# Minibinder swaps against a Cohaesibacter GNAT acetyltransferase

The target is an acetyltransferase (GNAT) family protein from Cohaesibacter.

Target sequence: MTLKLRSIDHDDIEAATQCGVAAWLNAMSFTIETLNTHDILRLEQAFRFSFLYHMSGEAACHECLVIADLGGRIVGHCECDCSKGALKNLWVAPNWQGQGIASALLSDARDRLRQAGHDHMRLTALEGNRRALAFYEKEGLVEEERIMQFDPFLQRDLATIILQVPLTAQDQTRHTANAVMAE

Starting binder: SSEVVEAIKELLRSFIDDFKNSDDDGSEDREELVEKLEKILELLEENPHSPEAWDMIEELLMQ

Modelled complex:
Amino acid sequence: MTLKLRSIDHDDIEAATQCGVAAWLNAMSFTIETLNTHDILRLEQAFRFSFLYHMSGEAACHECLVIADLGGRIVGHCECDCSKGALKNLWVAPNWQGQGIASALLSDARDRLRQAGHDHMRLTALEGNRRALAFYEKEGLVEEERIMQFDPFLQRDLATIILQVPLTAQDQTRHTANAVMAE
Amino acid sequence: SSEVVEAIKELLRSFIDDFKNSDDDGSEDREELVEKLEKILELLEENPHSPEAWDMIEELLMQ
């Protein structure tokens, strides 16, 4: 199967929503045991709303949303803000983690932010999300700051780490790796 | 694009209904959120390209 990074379209919305919900629940498992049915619906609607915003033609031109399509299956998605040099969201379905999908999405975001003229990419990760922190450390991101950040869905402050990485010539290694994968 | 904007308006109506029909307390934060959602819907009904509506939507999504 070939991994394809592409724009979202209307037919992707439900699958992308379920991917995001599953990834979110997995990422929050250190602090949330479960959500009731109503809160699951609220989370689904939040993802749907965000996807519709990106499809509306009214999204700010600096906002980018990329989906990861593996053989017709939506296995991840990534959102970045090219004006601020920030990666806003990176979600990979739990059943598809460990297969290079997050790395491919991250490399694509780094390329977009470098092309927009940024010398660093910044993102946030929850302090308790050990899997995400290990992934980002492996990808060369380093801690810049620790903050308490309000989470509007959970209505509470969460311990959050601001991470950053320089955007360098190493980002071009991704293009070589993608060419090999395309073979 | 007009189909996408209509879907957004339907979602906004659904969010508003859900918050108003909840048996939860009327916390100030929830009332403020409902007011914001109602304002967005009003602006989009008047003008689906309303800069104010889309700025408010972006602000909600940046949280």
């Amino acid at each position: 199967m070939t991994l394809k990074l592409r724009s979202i379209d209307h037919d992707d919305i439900e699958a992308a929503t379920q991917c995001g919900v599953a990834a979110w629940l997995n990422a929050m498992s250190f602090t949330i045991e479960t959500l009731n049915t109503h809160d699951i619906l609220r989370l689904e609607q939040a993802f749907r709303f965000s996807f519709l915003y990106h499809m509306s033609g009214e999204a700010a031109c600096h906002e980018c949303l990329v989906i990861a399509d593996l053989g017709g299956r939506i296995v991840g998605h990534c959102e970045c803000d090219c004006s601020k040099g920030a990666l806003k969201n990176l979600w990979v379905a739990p059943n598809w983690q460990g297969q290079g999908i997050a790395s491919a999405l991250l490399s694509d975001a780094r390329d977009r932010l470098r092309q927009a003229g940024h010398d660093h990419m910044r993102l946030t990760a929850l302090e308790g999300n050990r899997r995400a922190l290990a992934f980002y450390e492996k990808e060369g991101l380093v801690e810049e700051e620790r903050i308490m950040q309000f989470d509007p869905f959970l209505q509470r402050d969460l311990a959050t780490i601001i991470l950053q990485v320089p955007l360098t010539a190493q980002d071009q290694t991704r293009h070589t790796a993608n060419a090999v994968m395309a073979e | 694009s007009s189909e996408v904007v209509e879907a957004i308006k339907e979602l906004l109506r659904s969010f508003i209904d859900d918050f108003k029909n909840s048996d939860d307390d009327g916390s100030e934060d929830r009332e403020e959120l409902v007011e914001k959602l109602e304002k967005i819907l009003e602006l989009l009904e008047e003008n689906p390209h309303s800069p104010e509506a889309w700025d408010m939507i972006e602000e909600l999504l940046m949280q």

All structures and the effects of all swaps are computed predictions, not measurements.

## Round 1: F19Y and W54F

Binder Phe19 has no stable target contact, while Trp54 in helix 3 rests against target Tyr53, Ser56 and Glu58. With both swaps, the design ranks about the same and is set aside. Tyr19 stays clear of the target and Phe54 keeps the same partners, so a smaller aromatic ring seems adequate here.

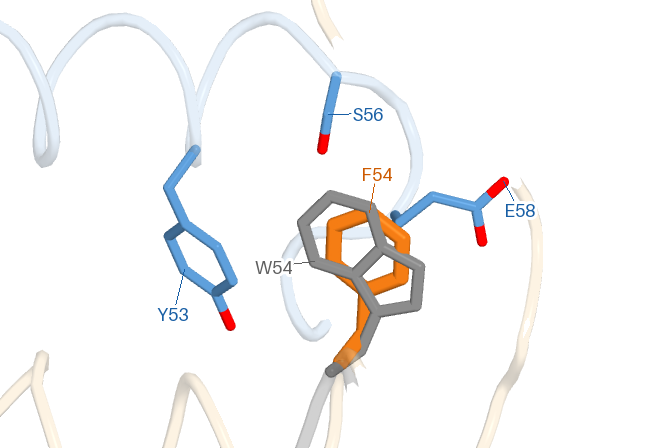
W54F beside target Tyr53, Ser56 and Glu58, with the old side chain gray, the new one orange and target residues blue. Here and below, any dashes link polar atoms that lie close in one sampled model; some don't hold up in repeat predictions, and the text doesn't count them.

## Round 2: H49D and Q63L

The binder's loop residue His49 hydrogen-bonds to target Glu58, and its terminal Gln63 touches target Pro152. Computed binding goes down, so the starting design stays. Asp49 replaces the hydrogen bond with a probably repulsive pair of negative charges, and Leu63 only grazes Pro152.

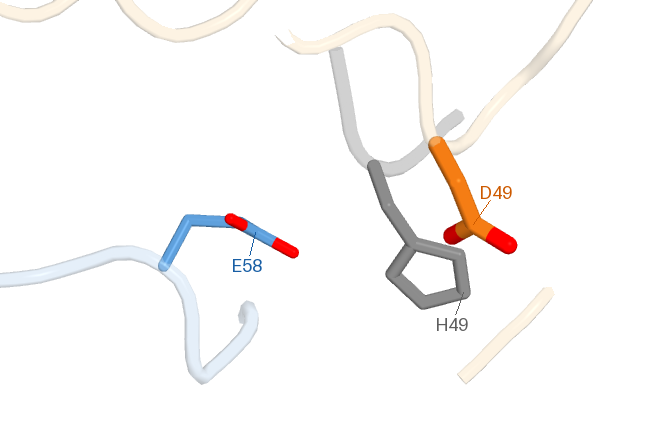
H49D with target Glu58.

## Round 3: L11K and E58I

Leu11 in binder helix 1 nestles among target Gln45, Arg48, Phe49 and Leu52, and binder Glu58 lies near the like-charged target Glu63. The variant ranks far worse and is dropped. It has no reliable modelled placement. Forcing lysine's charge into a largely nonpolar site beside Arg48 is a plausible cause, though E58I may contribute.

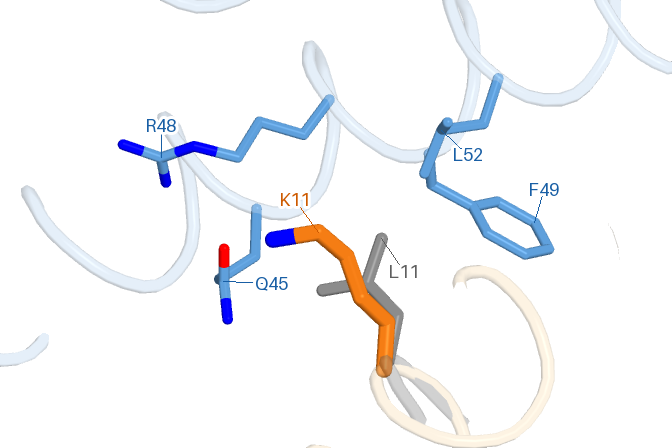
L11K, laid onto the earlier design's pose, with target Gln45, Arg48, Phe49 and Leu52.

## Round 4: L11M and F15L

Binder Leu11 and Phe15, a helical turn apart, both contact target Gln45 and Phe49. The modelled interface deteriorates, and neither swap is kept. Met11 retains leucine's partners, but Leu15 loses Phe49 and hardly reaches Gln45, which points to the missing aromatic ring.

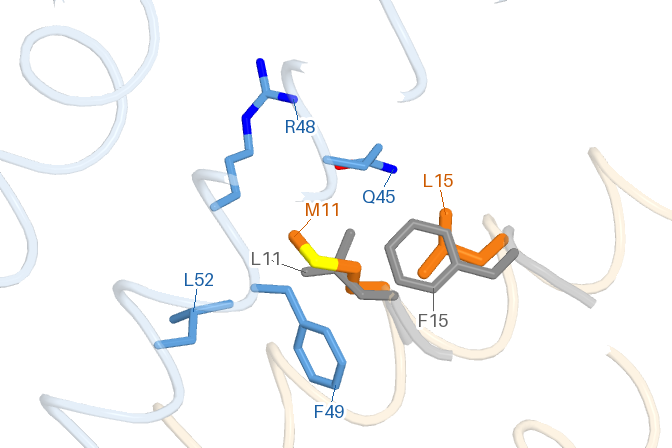
L11M and F15L with target Gln45, Arg48, Phe49 and Leu52.

## Round 5: V4I and K36T

Binder Val4 sits against target Leu52, Met55 and Ser56, while Lys36 in helix 2 has no lasting target contact. The pair brings a predicted gain and becomes the best design so far. Ile4 keeps valine's partners and may fill this mostly nonpolar patch more fully. Thr36 stays off the interface, but an indirect contribution is possible.

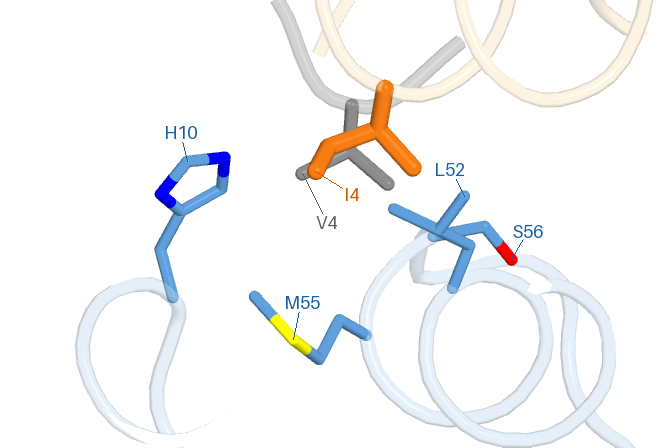
V4I with target His10, Leu52, Met55 and Ser56.

## Round 6: S1Q and I8V

Binder Ser1 brushes target Ser56, and Ile8 leans on target Phe49 and Leu52. A large predicted loss follows, leaving the round 5 design in place. Gln1 makes no consistent contact, and Val8 reaches Leu52 but not Phe49. Shortening this side chain probably loosens the hydrophobic center of the interface.

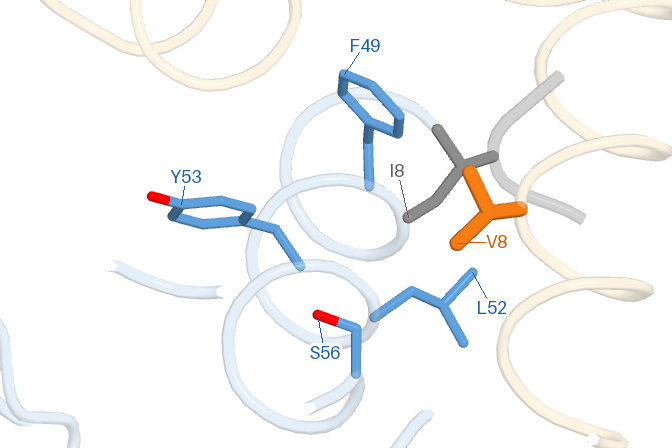
I8V with target Phe49, Leu52, Tyr53 and Ser56.

## Round 7: D29A and R30D

In binder helix 2, Asp29 and Arg30 only skim target Phe150 and Gln155, respectively. Computed binding is essentially unchanged, and the swaps are not adopted. Neither new residue holds a target contact, and binder Gln63 leaves target Pro152, suggesting that these peripheral contacts matter little.

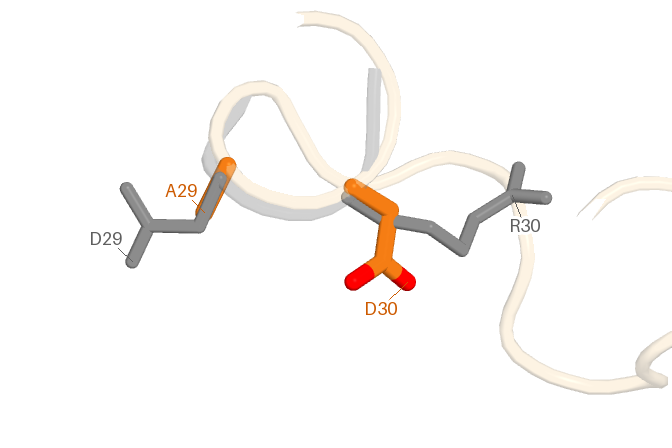
D29A and R30D, with the old binder laid onto the new pose and no target residue close enough to draw.

## Round 8: W54F and E58K

Binder Trp54 lies against target Tyr53, Ser56 and Glu58. The binder's own Glu58 hydrogen-bonds to target His62, close to target Glu63. This variant is predicted to bind far worse and is discarded. Phe54 keeps its partners, while Lys58 still bonds to His62 and now touches Glu63, so the contacts do not explain the loss. Since W54F was tolerated in round 1, suspicion falls on the lysine.

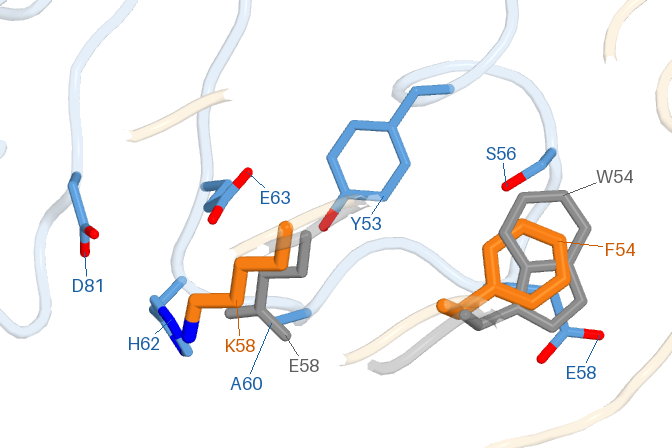
W54F and E58K with target residues including Tyr53, Ser56, Glu58, His62 and Glu63.

## Round 9: H49N and I57V

Binder His49 forms a hydrogen bond with target Glu58, and Ile57 in helix 3 meets target Phe49 and Tyr53. The design ranks worse, so both residues stay. Asn49 loses the bond, and binder Trp54 slips off target Ser56. Val57 still touches both rings, though perhaps less snugly, so either swap could be responsible.

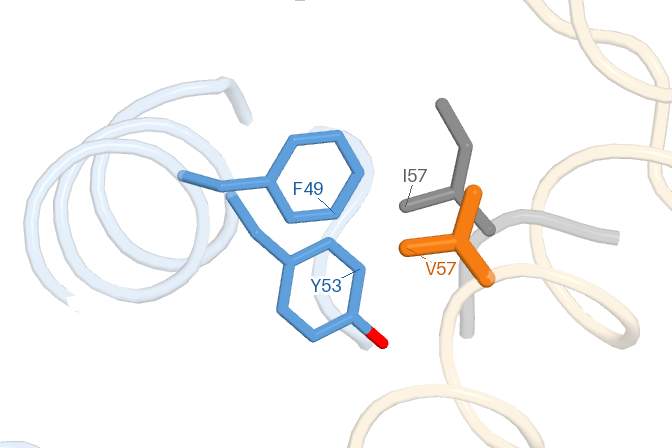
I57V with target Phe49 and Tyr53.

## Round 10: A7E and F19Y

Binder Ala7 touches target Leu52, whereas Phe19 has no regular partner on the target. The modelled interface improves, and both swaps join the best design so far. Glu7 keeps Leu52 and extends to target His10, lying against it and forming a hydrogen bond. That likely explains the gain, as Tyr19 adds no contact, though neither swap is tested alone.

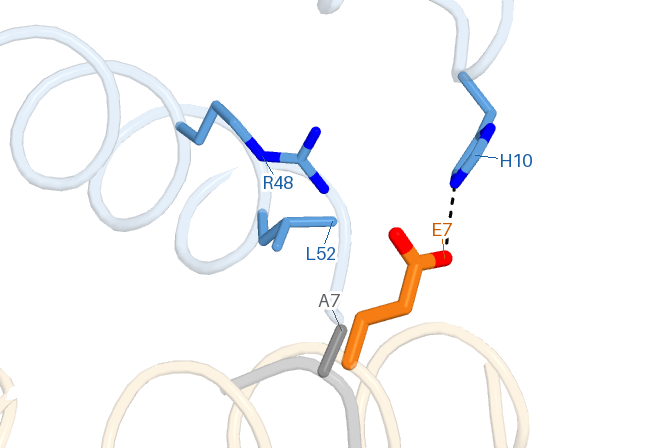
A7E with target His10, Arg48 and Leu52.

## Round 11: D18N and E58F

Binder Asp18 hydrogen-bonds to target His38 and forms a salt bridge with Arg42, while binder Glu58 bonds to target His62. Computed binding falls, and the round 10 design stands. Neutral Asn18 trades both partners for a hydrogen bond to target Gln45, and Phe58 touches target Glu63 but loses His62. The lost polar pairings probably outweigh their replacements.

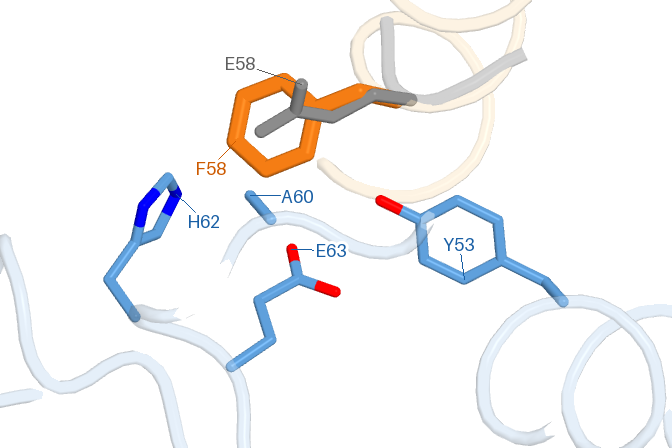
E58F with target Tyr53, Ala60, His62 and Glu63.

## Round 12: L11Y and M62K

Binder Leu11 is surrounded by target Gln45, Arg48, Phe49 and Leu52, and Met62 lightly touches target Glu63 and Lys88. The predicted loss is large, and the pair is rejected. Tyr11 bonds to the backbone of Gln45 but gives up Arg48 and Leu52, and binder Ile8 loses Phe49, suggesting that the ring is too bulky. Lys62 may also be repelled by nearby target Lys84.

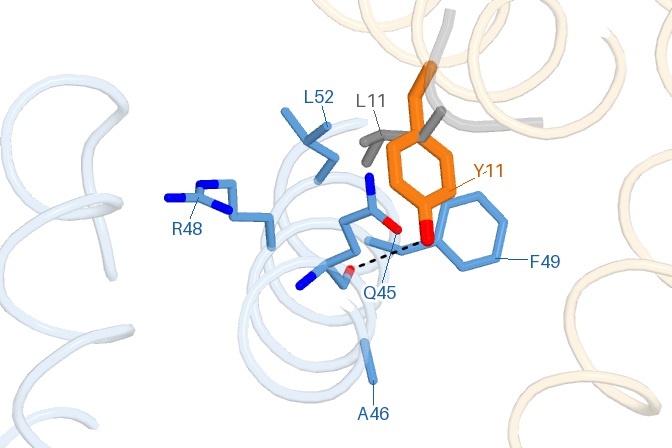
L11Y with target Gln45, Ala46, Arg48, Phe49 and Leu52.

## Round 13: E7N and L12V

Binder Glu7 engages target His10 and Leu52, and Leu12 presses against target Phe49. Together the swaps rank far worse and go no further. The binder cannot be placed with confidence, so the new contacts are unknown. Both side chains are shorter, and either might fall short of its partner.

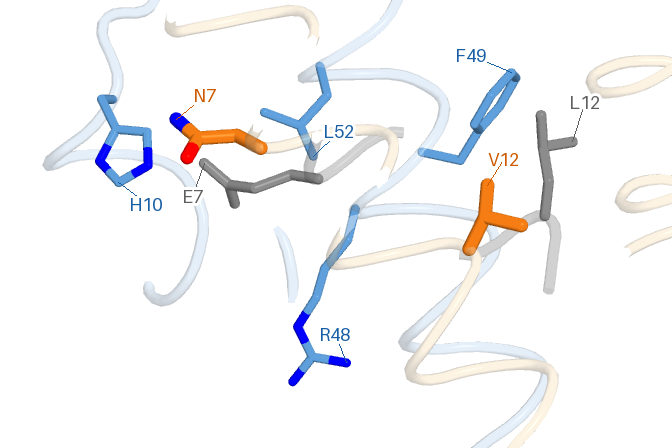
E7N and L12V with target His10, Arg48, Phe49 and Leu52.

## Round 14: E7D and L61I

Binder Glu7 both bonds to and lies along target His10, while Leu61 contacts target Phe49 and Tyr53. The variant is predicted to bind worse and is not carried forward. Asp7 keeps the hydrogen bond but no longer rests against His10, so glutamate's length may matter. Ile61 retains both partners, although its branching near the backbone suits a helix less well.

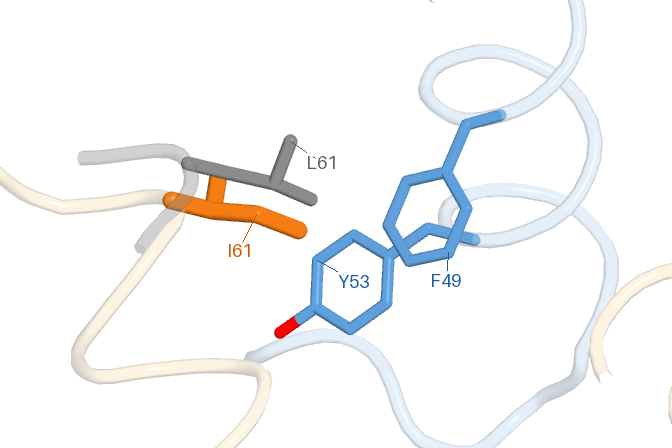
L61I with target Phe49 and Tyr53.

## Round 15: R30I and M62N

Binder Arg30 has no persistent target contact in this design, and Met62 only brushes target Glu63 and Lys88. Computed binding goes up, making this the best design so far. Asn62 hydrogen-bonds to Lys88, and a neutral amide plausibly suits these mixed charges better than methionine. Ile30 makes no contact, and its share of the gain is unknown.

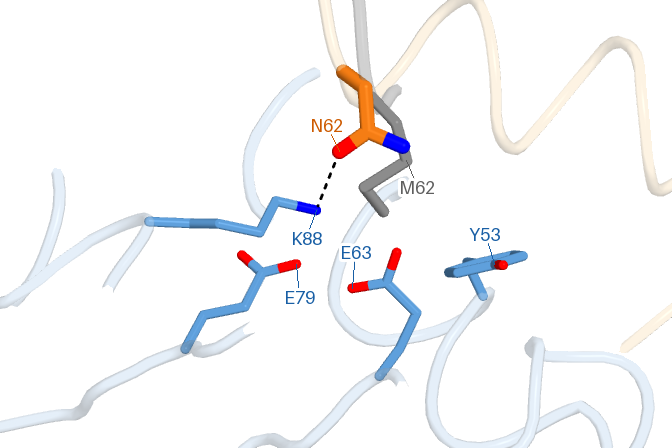
M62N with target Tyr53, Glu63, Glu79 and Lys88.

## Round 16: W54F and E58K

This pair returns on the updated binder, where Trp54 still contacts target Tyr53, Ser56 and Glu58, and binder Glu58 bonds to target His62. It ranks worse and is left out. Phe54 preserves its contacts, while Lys58 touches His62 without a hydrogen bond. That bond survived in round 8, so its loss cannot explain both results.

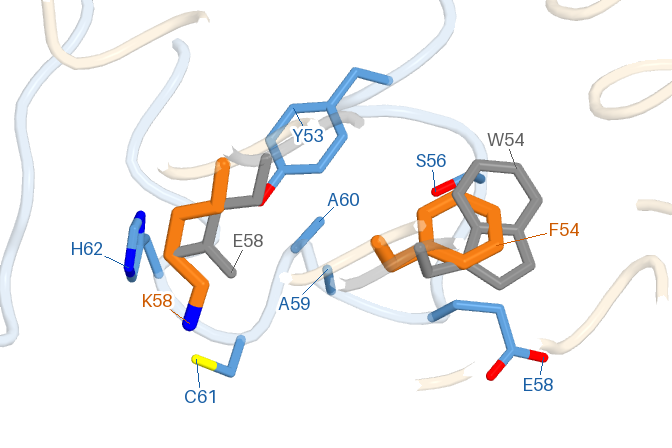
W54F and E58K with target residues including Tyr53, Ser56, Glu58 and His62.

## Round 17: I8V and L61F

Binder Ile8 contacts target Phe49 and Leu52, and Leu61 spans target Phe49, Ser50 and Tyr53. The modelled interface deteriorates sharply, and both swaps are abandoned. Val8 keeps both partners this time, but Phe61 retains only Phe49, perhaps because its rigid ring fits poorly. Valine's smaller volume may also matter, as in round 6.

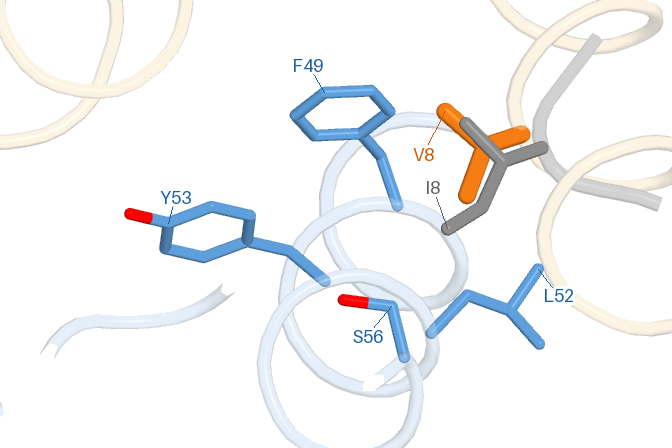
I8V with target Phe49, Leu52, Tyr53 and Ser56.

## What the target favors

The best design overall comes from round 15 and carries V4I, A7E, F19Y, R30I, K36T and M62N. It ranks far better than the start, with a confidently predicted interface.

Final binder: SSEIVEEIKELLRSFIDDYKNSDDDGSEDIEELVETLEKILELLEENPHSPEAWDMIEELLNQ

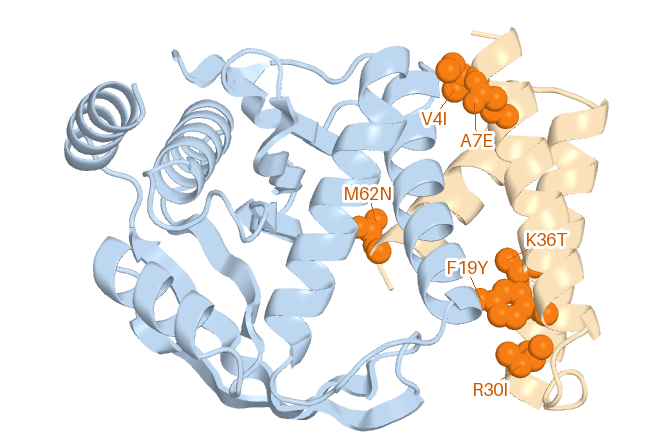
The final complex, with the target pale blue, the binder pale orange and side chains that differ from the start as orange spheres.

The predictions favor close hydrophobic packing of binder helices 1 and 3 around target Phe49, Leu52 and Tyr53. On the binder, that means isoleucine at 4, 8 and 57, leucine at 11, 12 and 61, and aromatic rings at 15 and 54. Around the rim, they favor hydrogen bonds from binder Glu7 to target His10, Ser14 to Gln45, His49 to Glu58, Glu58 to His62 and Asn62 to Lys88. Binder Asp18 also seems worth keeping, although its contacts do not persist in the final model.

Because the swaps come in pairs, single-position preferences remain inferences. The predictions argue against shortening the central hydrophobic side chains, placing charge or extra bulk at binder position 11, or setting like charges together at 49 and 62. They also disfavor replacing binder Glu58, despite its acidic neighbor on the target.